# Editing a nanobody against the molybdopterin synthase sulfur carrier subunit

The target is the molybdopterin synthase sulfur carrier subunit of seed plants.

Target sequence: MDKEVITKIESDDTSSVEIKVLLFARARELAGVPDLTLKMPSGSTTQKCMDELVLKFPSLEEVRCCVVLALNEEYTTDSAIVQHRDELAIIPPISGG

Starting nanobody, numbered sequentially along the chain: QVQLVESGGGLVQSGDSLRLSCTASGRISDIISTGWYRQAPGKRRELVADINDDGITNYADSVKGRFTISRDNTKDTVYLQMNSLKPEDTAVYYCNALLEIGPPDYWGKGTQVTVSS

Predicted structure:
């Protein structure tokens, strides 16, 4: 429906989720932090999370094409739906290739 | 460092209400979200409810409509109002604080809630 439009209702607002993002290897170097909390609309995919990360840290575009993603320590795809308080790991290839 | 102190737990009967409090101290300006998890014997710790710095709330499906989370910034305290309590709500309830950057979580020591039938 239009959950992106229905936000900030005073008592029970489930329109957004917060996830922990863990940055490894080159992704950590490019972003300058080892981890952060990301606020996303409810129903966001891991792909949307990566899009948002690149908006926050444009340098991450360098590794976007080749990162492996893990949700809650299990490898996942770019189409998985993130849930509130999930942990999303961004794992690029180690060292230059 | 952030320290979290819970209070308000106890023994009640099915259908009763309780209000839990979690007061934060230390470097609390970095907290982006505060909430409650619970752990029943033999079960995993699960998120019950949390509230972020924008006032956005999230609830577990099992408590929606019965529990309400709120925050009093003048007291650095987050409350969990638990109405229509059921025996399956019996658990140790833990306060949790999530930071924006760095180590993401701090935990309280927990407060026992027991709901008798």
């Amino acid at each position: 429906m239009d959950k992106e439009v229905i936000t900030k209702i005073e008592s029970d607002d489930t329109s957004s989720v917060e996830i922990k993002v863990l940055l490894f290897a080159r992704a950590r170097e490019l972003a300058g932090v080892p981890d952060l909390t990301l606020k996303m609309p409810s129903g966001s995919t891991t792909q949307k999370c990566m899009d948002e990360l690149v908006l926050k840290f444009p340098s991450l575009e360098e590794v976007r094409c080749c990162v492996v993603l893990a949700l809650n320590e299990e490898y996942t795809t770019d189409s998985a739906i993130v849930q509130h308080r999930d942990e999303l790991a961004i794992i690029p290839p180690i060292s230059g290739g | 460092q952030v320290q979290l102190v819970e209070s308000g737990g106890g023994l009640v009967q099915s259908g009763d209400s309780l209000r839990l409090s979690c007061t934060a101290s230390g470097r609390i300006s970095d907290i982006i979200s505060t909430g409650w998890y619970r752990q029943a014997p033999g079960k995993r710790r699960e998120l019950v409810a949390d509230i972020n710095d924008d006032g956005i709330t999230n609830y577990a499906d099992s408590v929606k409509g019965r529990f309400t989370i709120s925050r009093d910034n003048t007291k650095d305290t987050v409350y969990l109002q638990m109405n229509s309590l059921k025996p399956e709500d019996t658990a140790v309830y833990y306060c949790n604080a999530l930071l924006e950057i760095g180590p993401p979580d701090y935990w309280g020591k927990g407060t026992q809630v027991t709901v008798s039938s």

All structures and binding effects described here are inferred by computation, not observed in experiments.

1. The first edit is p.Ile56Asn, in CDR2, where isoleucine packs against target Asp13. The interaction with the target is predicted to be essentially unaffected, so the starting design remains the parent sequence. Asn56 hydrogen-bonds to target Ser16, but binder Ser33 and Gly102 lose their bonds to target Glu18 and Asp35. The gain and losses may cancel.

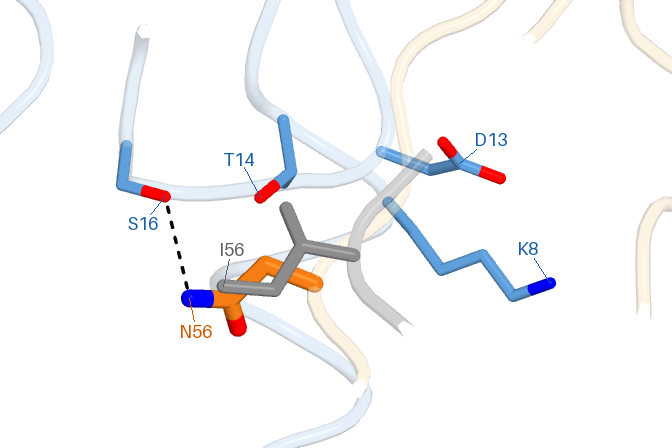
The p.Ile56Asn edit near target Lys8, Asp13, Thr14 and Ser16, with the old side chain gray, the new one orange and target residues blue. Throughout, dashed lines are the polar contacts of just the one model drawn; the text goes by what most predictions agree on, which may be fewer bonds.

2. Next door, p.Thr57Asn replaces a residue that shares a backbone hydrogen bond with target Asp13. With this edit, the complex is expected to be about as stable as before, and the parent sequence stays. The variant cannot be placed reliably on the target, so its contacts offer no explanation.

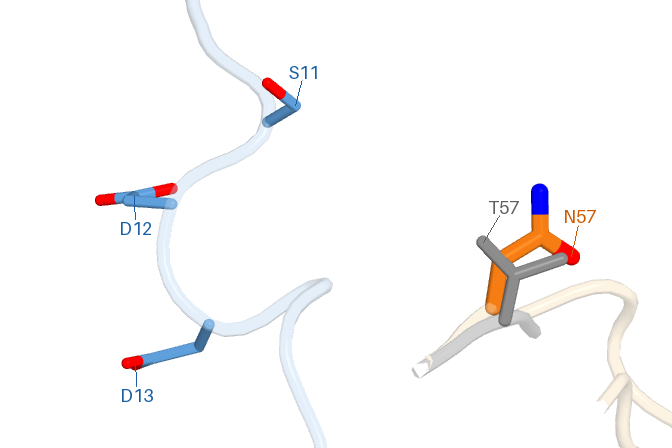
The p.Thr57Asn edit near target Ser11, Asp12 and Asp13.

3. This step combines p.Asp54Glu+p.Asn58Tyr in CDR2. Asp54 forms a salt bridge with target Lys39, and Asn58 rests against target His84. The predicted verdict is a gain, and the variant becomes the parent sequence. Glu54 keeps the bridge and Tyr58 packs on both target Thr14 and His84, although binder Ile32 leaves target Thr37. The ring's broader surface may help, but neither edit is tested alone.

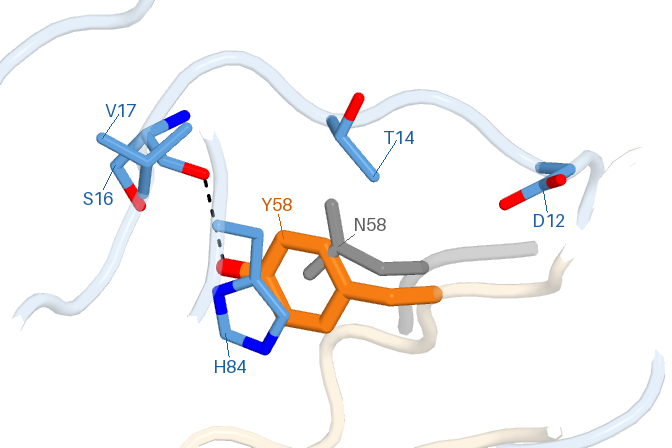
The p.Asn58Tyr edit near target Asp12, Thr14, Ser16, Val17 and His84.

4. In CDR1, p.Thr34Ile changes a residue that only grazes target Arg85. The modelled interaction benefits, and the edit joins the parent sequence. Ile34 makes just as little contact, but binder Ile32 returns to target Thr37, and binder Ser33 switches its hydrogen bond from target Glu18 to Arg85. Isoleucine keeps threonine's branched shape while being nonpolar, and may help indirectly by settling the loop.

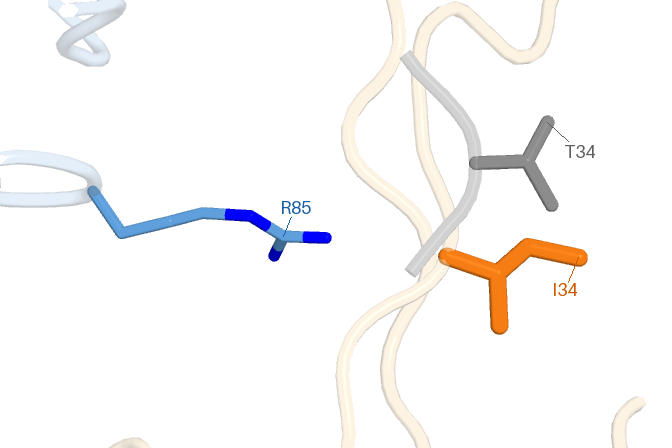
The p.Thr34Ile edit beside target Arg85.

5. The edit p.Gly35Asn adds a side chain to another CDR1 position at the fringe of target Arg85. The complex is predicted to be far less stable, and the edit is dropped. No dependable binding arrangement emerges. There may be little room for a side chain here.

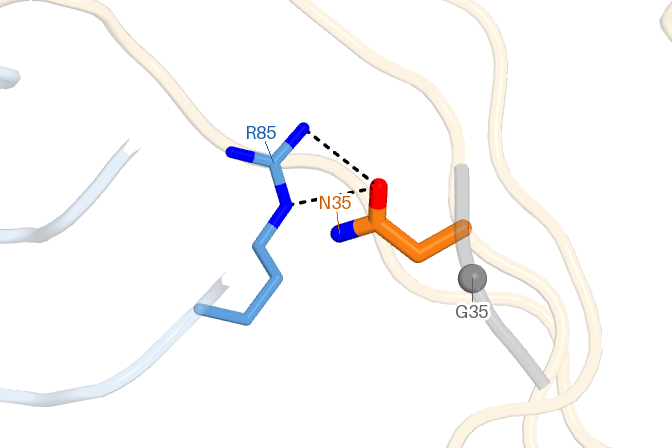
The p.Gly35Asn edit beside target Arg85.

6. In CDR3, p.Leu99Gly alters a residue whose backbone hydrogen-bonds to target Lys20 and Thr37. The computed verdict is a heavy loss, so the parent sequence stands. The variant's position on the target is uncertain. Glycine can make the same backbone bonds in principle, but its flexibility may leave the loop poorly shaped for them.

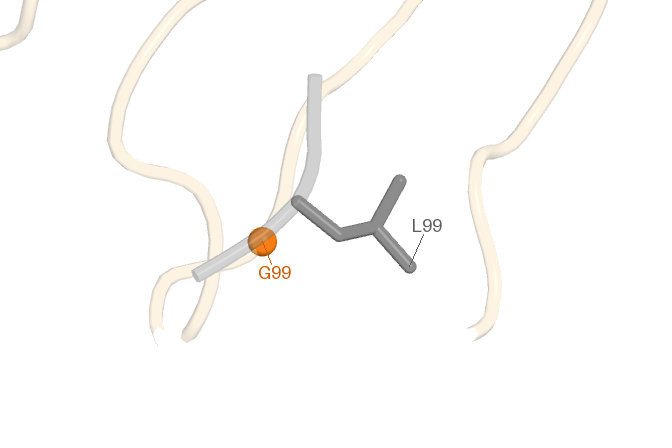
The p.Leu99Gly edit, with no target residue close enough to be drawn.

7. Further along CDR3, p.Pro104Trp replaces a proline nestled against target Lys20, Leu22 and Glu87. The predicted interaction suffers badly, and the edit is discarded. The model finds no convincing placement. Tryptophan is probably too bulky for this spot, and it gives up proline's restraint on the backbone.

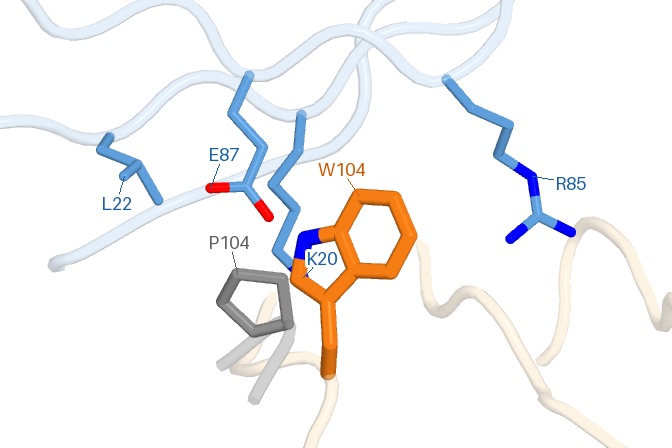
The p.Pro104Trp edit near target Lys20, Leu22, Arg85 and Glu87.

8. With p.Ile34Tyr, an aromatic ring replaces the CDR1 isoleucine that brushes target Arg85. The complex is expected to be much less stable, so Ile34 stays. No reliable structure of the complex results. Since threonine works here and isoleucine fares better, the position seems to suit a compact, branched side chain.

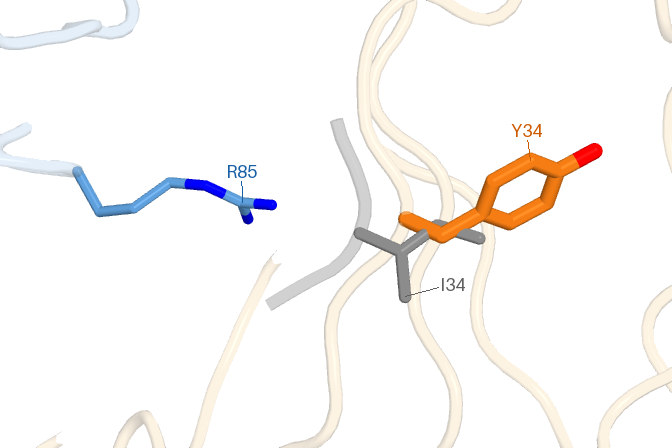
The p.Ile34Tyr edit beside target Arg85.

9. The edit p.Pro103His changes a CDR3 proline that makes only glancing contact with target Asp35. The prediction is a large loss, and the parent sequence is retained. The variant has no well-defined placement. With so little direct contact, the proline may matter mainly for shaping the loop.

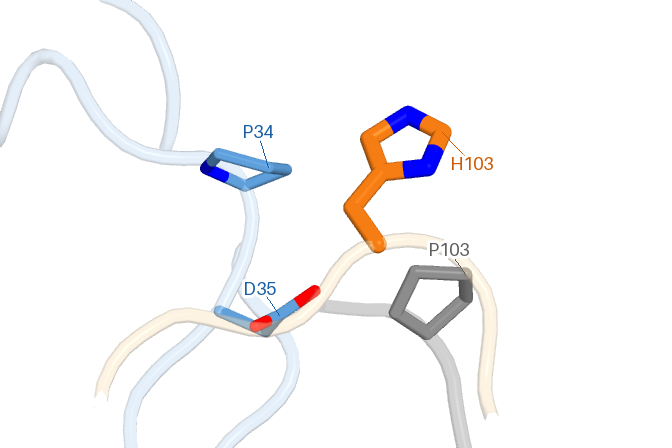
The p.Pro103His edit near target Pro34 and Asp35.

10. At the same position, p.Pro103Asn puts a small amide in place of the ring skimming target Asp35. The computed interaction suffers greatly, and Pro103 stays. Asn103 packs on target Lys20 and hydrogen-bonds to Thr37 and, through its backbone, Asp35, while binder Ile101 gains contact with target Val33. However, binder Leu98 and Leu99 lose their contacts with target Lys20, and binder Asn96 loses a backbone bond to target Arg85. The new contacts apparently cannot make up for a disturbed loop.

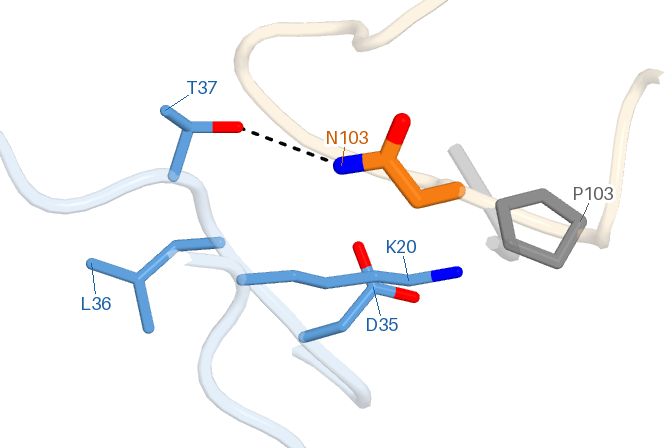
The p.Pro103Asn edit near target Lys20, Asp35, Leu36 and Thr37.

11. In CDR2, p.Asp50Tyr replaces an aspartate that packs on and hydrogen-bonds to target His84 and forms a salt bridge with target Arg85. The modelled complex is far less stable, and the edit is rejected. Its arrangement is unresolved. Tyrosine cannot supply the negative charge that pairs with arginine, and its bulk may add to the cost.

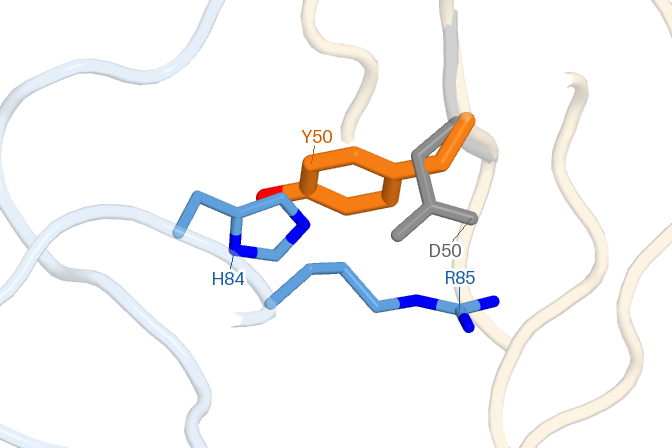
The p.Asp50Tyr variant laid onto the earlier design's pose, near target His84 and Arg85.

12. The edit p.Gly35Gln tries a longer amide at the CDR1 glycine lying just within reach of target Arg85. The predicted verdict is a severe loss, so Gly35 remains. No trustworthy placement is found. The similar results for asparagine and glutamine suggest tight space or a need for glycine's backbone freedom.

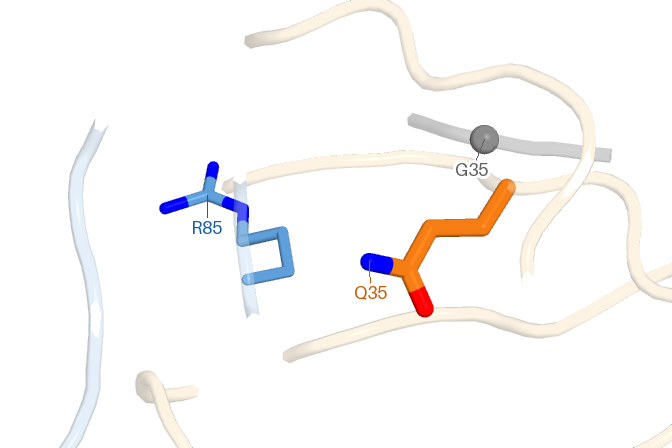
The p.Gly35Gln edit beside target Arg85.

13. This step pairs p.Tyr59Ser+p.Gly102Ala. In the parent sequence, CDR2 Tyr59 has no consistent target contact, while the backbone of CDR3 Gly102 hydrogen-bonds to target Lys20 and Asp35. The interaction is predicted to suffer heavily, and neither edit is kept. The variant cannot be positioned with confidence. Alanine might distort the backbone at 102, but the serine could also be responsible.

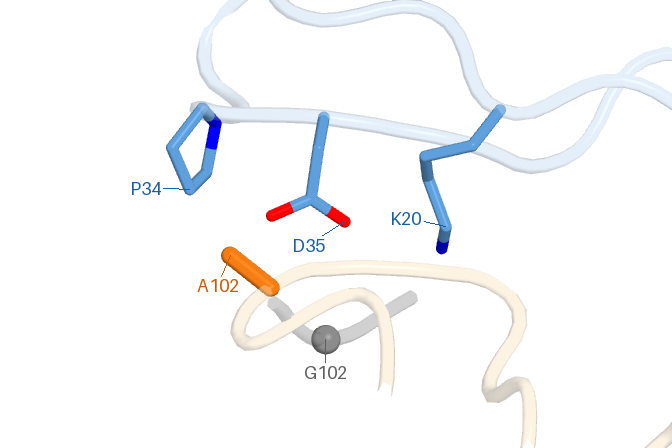
The p.Gly102Ala edit near target Lys20, Pro34 and Asp35, with the variant laid onto the earlier design's pose.

14. Two conservative edits come together in p.Ile32Val+p.Leu99Met. CDR1 Ile32 packs on target Thr37, and CDR3 Leu99 makes backbone bonds to target Lys20 and Thr37. The complex is expected to be roughly as stable as before, leaving the parent sequence unchanged. Both new residues preserve those contacts. Set beside the glycine result, this suggests that position 99 needs a substantial side chain, though not necessarily leucine.

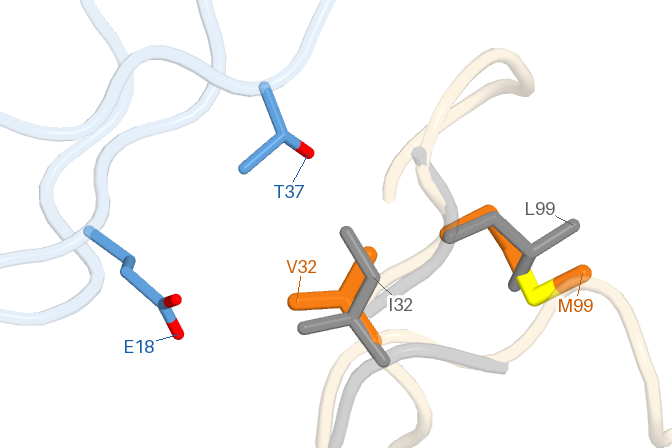
The p.Ile32Val+p.Leu99Met edits near target Glu18 and Thr37.

15. The edit p.Gly102Lys places a long, positive side chain on the CDR3 glycine whose backbone bonds to target Lys20 and Asp35. The computed result is a large loss, and Gly102 stays. No clear binding arrangement appears. Lysine could pair with target Asp35, but it may be repelled by Lys20 or disrupt a backbone shape that favors glycine, as alanine may have done.

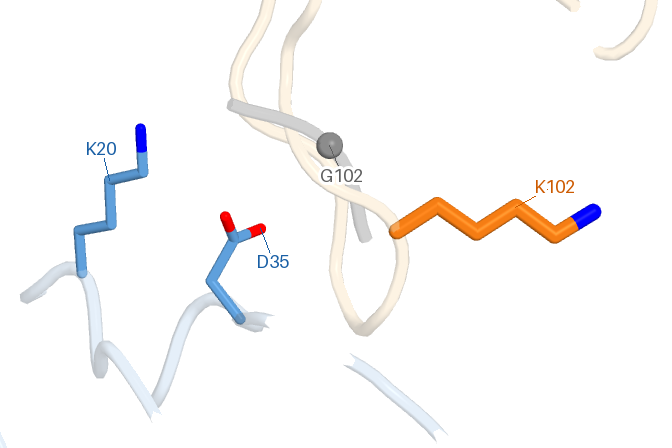
The p.Gly102Lys edit near target Lys20 and Asp35.

16. With p.Asp50Ser, a small, neutral residue replaces the CDR2 aspartate that engages target His84 and Arg85. The predicted interaction suffers sharply, and the edit is set aside. The placement is unreliable. Because small serine and large tyrosine both fare poorly, the missing charge is a likelier common cause than size.

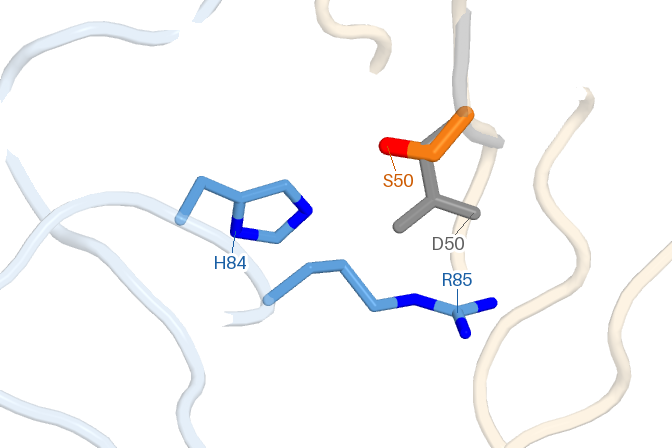
The p.Asp50Ser variant laid onto the earlier design's pose, near target His84 and Arg85.

17. In CDR3, p.Leu98Gly removes a side chain that packs against target Lys20, Thr37 and Arg85. The complex is predicted to be much less stable, so Leu98 is retained. The model cannot settle on a placement. Lysine and arginine have greasy stems beneath their charged tips, and glycine probably leaves these uncovered while loosening the loop.

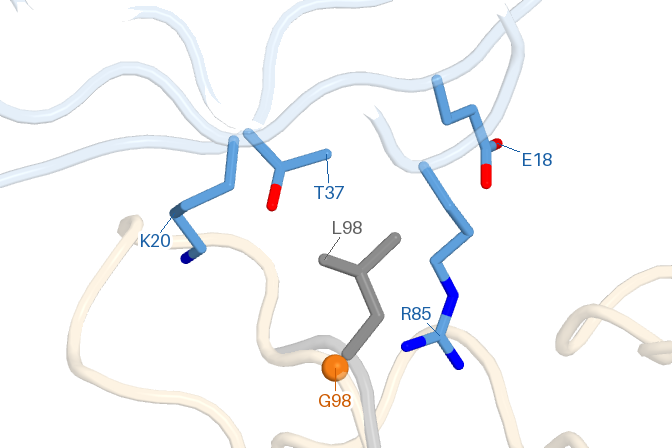
The p.Leu98Gly variant laid onto the earlier design's pose, near target Glu18, Lys20, Thr37 and Arg85.

18. The edit p.Tyr59Trp enlarges the CDR2 aromatic residue that lacks a steady target contact. The predicted verdict is a gain, and the variant becomes the parent sequence. Trp59 packs along target Glu10, Ser11 and Asp12 and shares a backbone hydrogen bond with Glu10. Binder Thr57 gains backbone bonds to target Ser11 and Asp12, and framework Leu47 meets target Ile9. The larger ring plausibly holds this stretch of the target alongside CDR2.

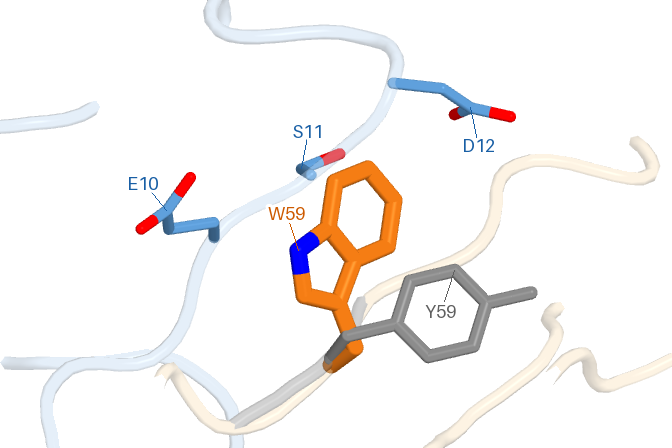
The p.Tyr59Trp edit near target Glu10, Ser11 and Asp12, with the old binder laid onto the new pose.

The best design carries p.Thr34Ile+p.Asp54Glu+p.Asn58Tyr+p.Tyr59Trp. It is predicted to bind far better than the starting design, with moderate confidence in the modelled interface.

Final sequence: QVQLVESGGGLVQSGDSLRLSCTASGRISDIISIGWYRQAPGKRRELVADINDEGITYWADSVKGRFTISRDNTKDTVYLQMNSLKPEDTAVYYCNALLEIGPPDYWGKGTQVTVSS

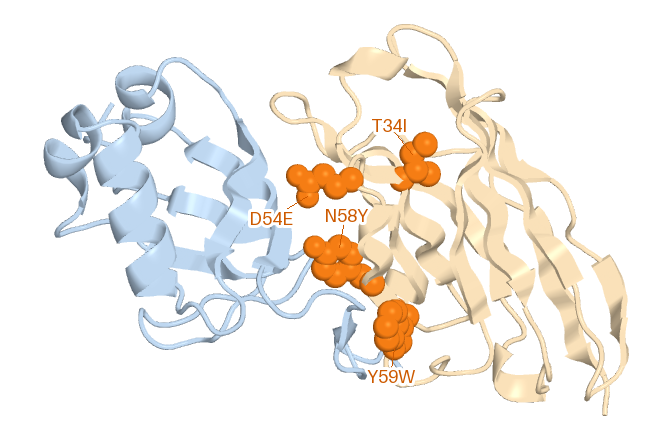
The final complex, with the target pale blue, the binder pale orange and side chains that differ from the start as orange spheres.

Against this target, the predictions favor a binder that surrounds target His84 and Arg85. That calls for an acidic Asp50 and a hydrophobic Leu98, with binder Ser33, Tyr37 and Asn96 supplying hydrogen bonds. Nearby, they favor compact, nonpolar isoleucine at binder position 34 and glycine at 35.

Target Lys20, Asp35 and Thr37 are held largely by the CDR3 backbone, where the predictions favor Gly102, Pro103, Pro104 and leucine or methionine at 99. In CDR2, they favor tryptophan at 59 against target Glu10 to Asp12, along with the jointly introduced Tyr58 on target His84 and Glu54 facing target Lys39.

The changes to avoid are neutralizing Asp50, crowding binder positions 34 and 35, stripping the CDR3 leucines to glycine, and replacing that loop's glycine or prolines, even where a substitute offers new contacts.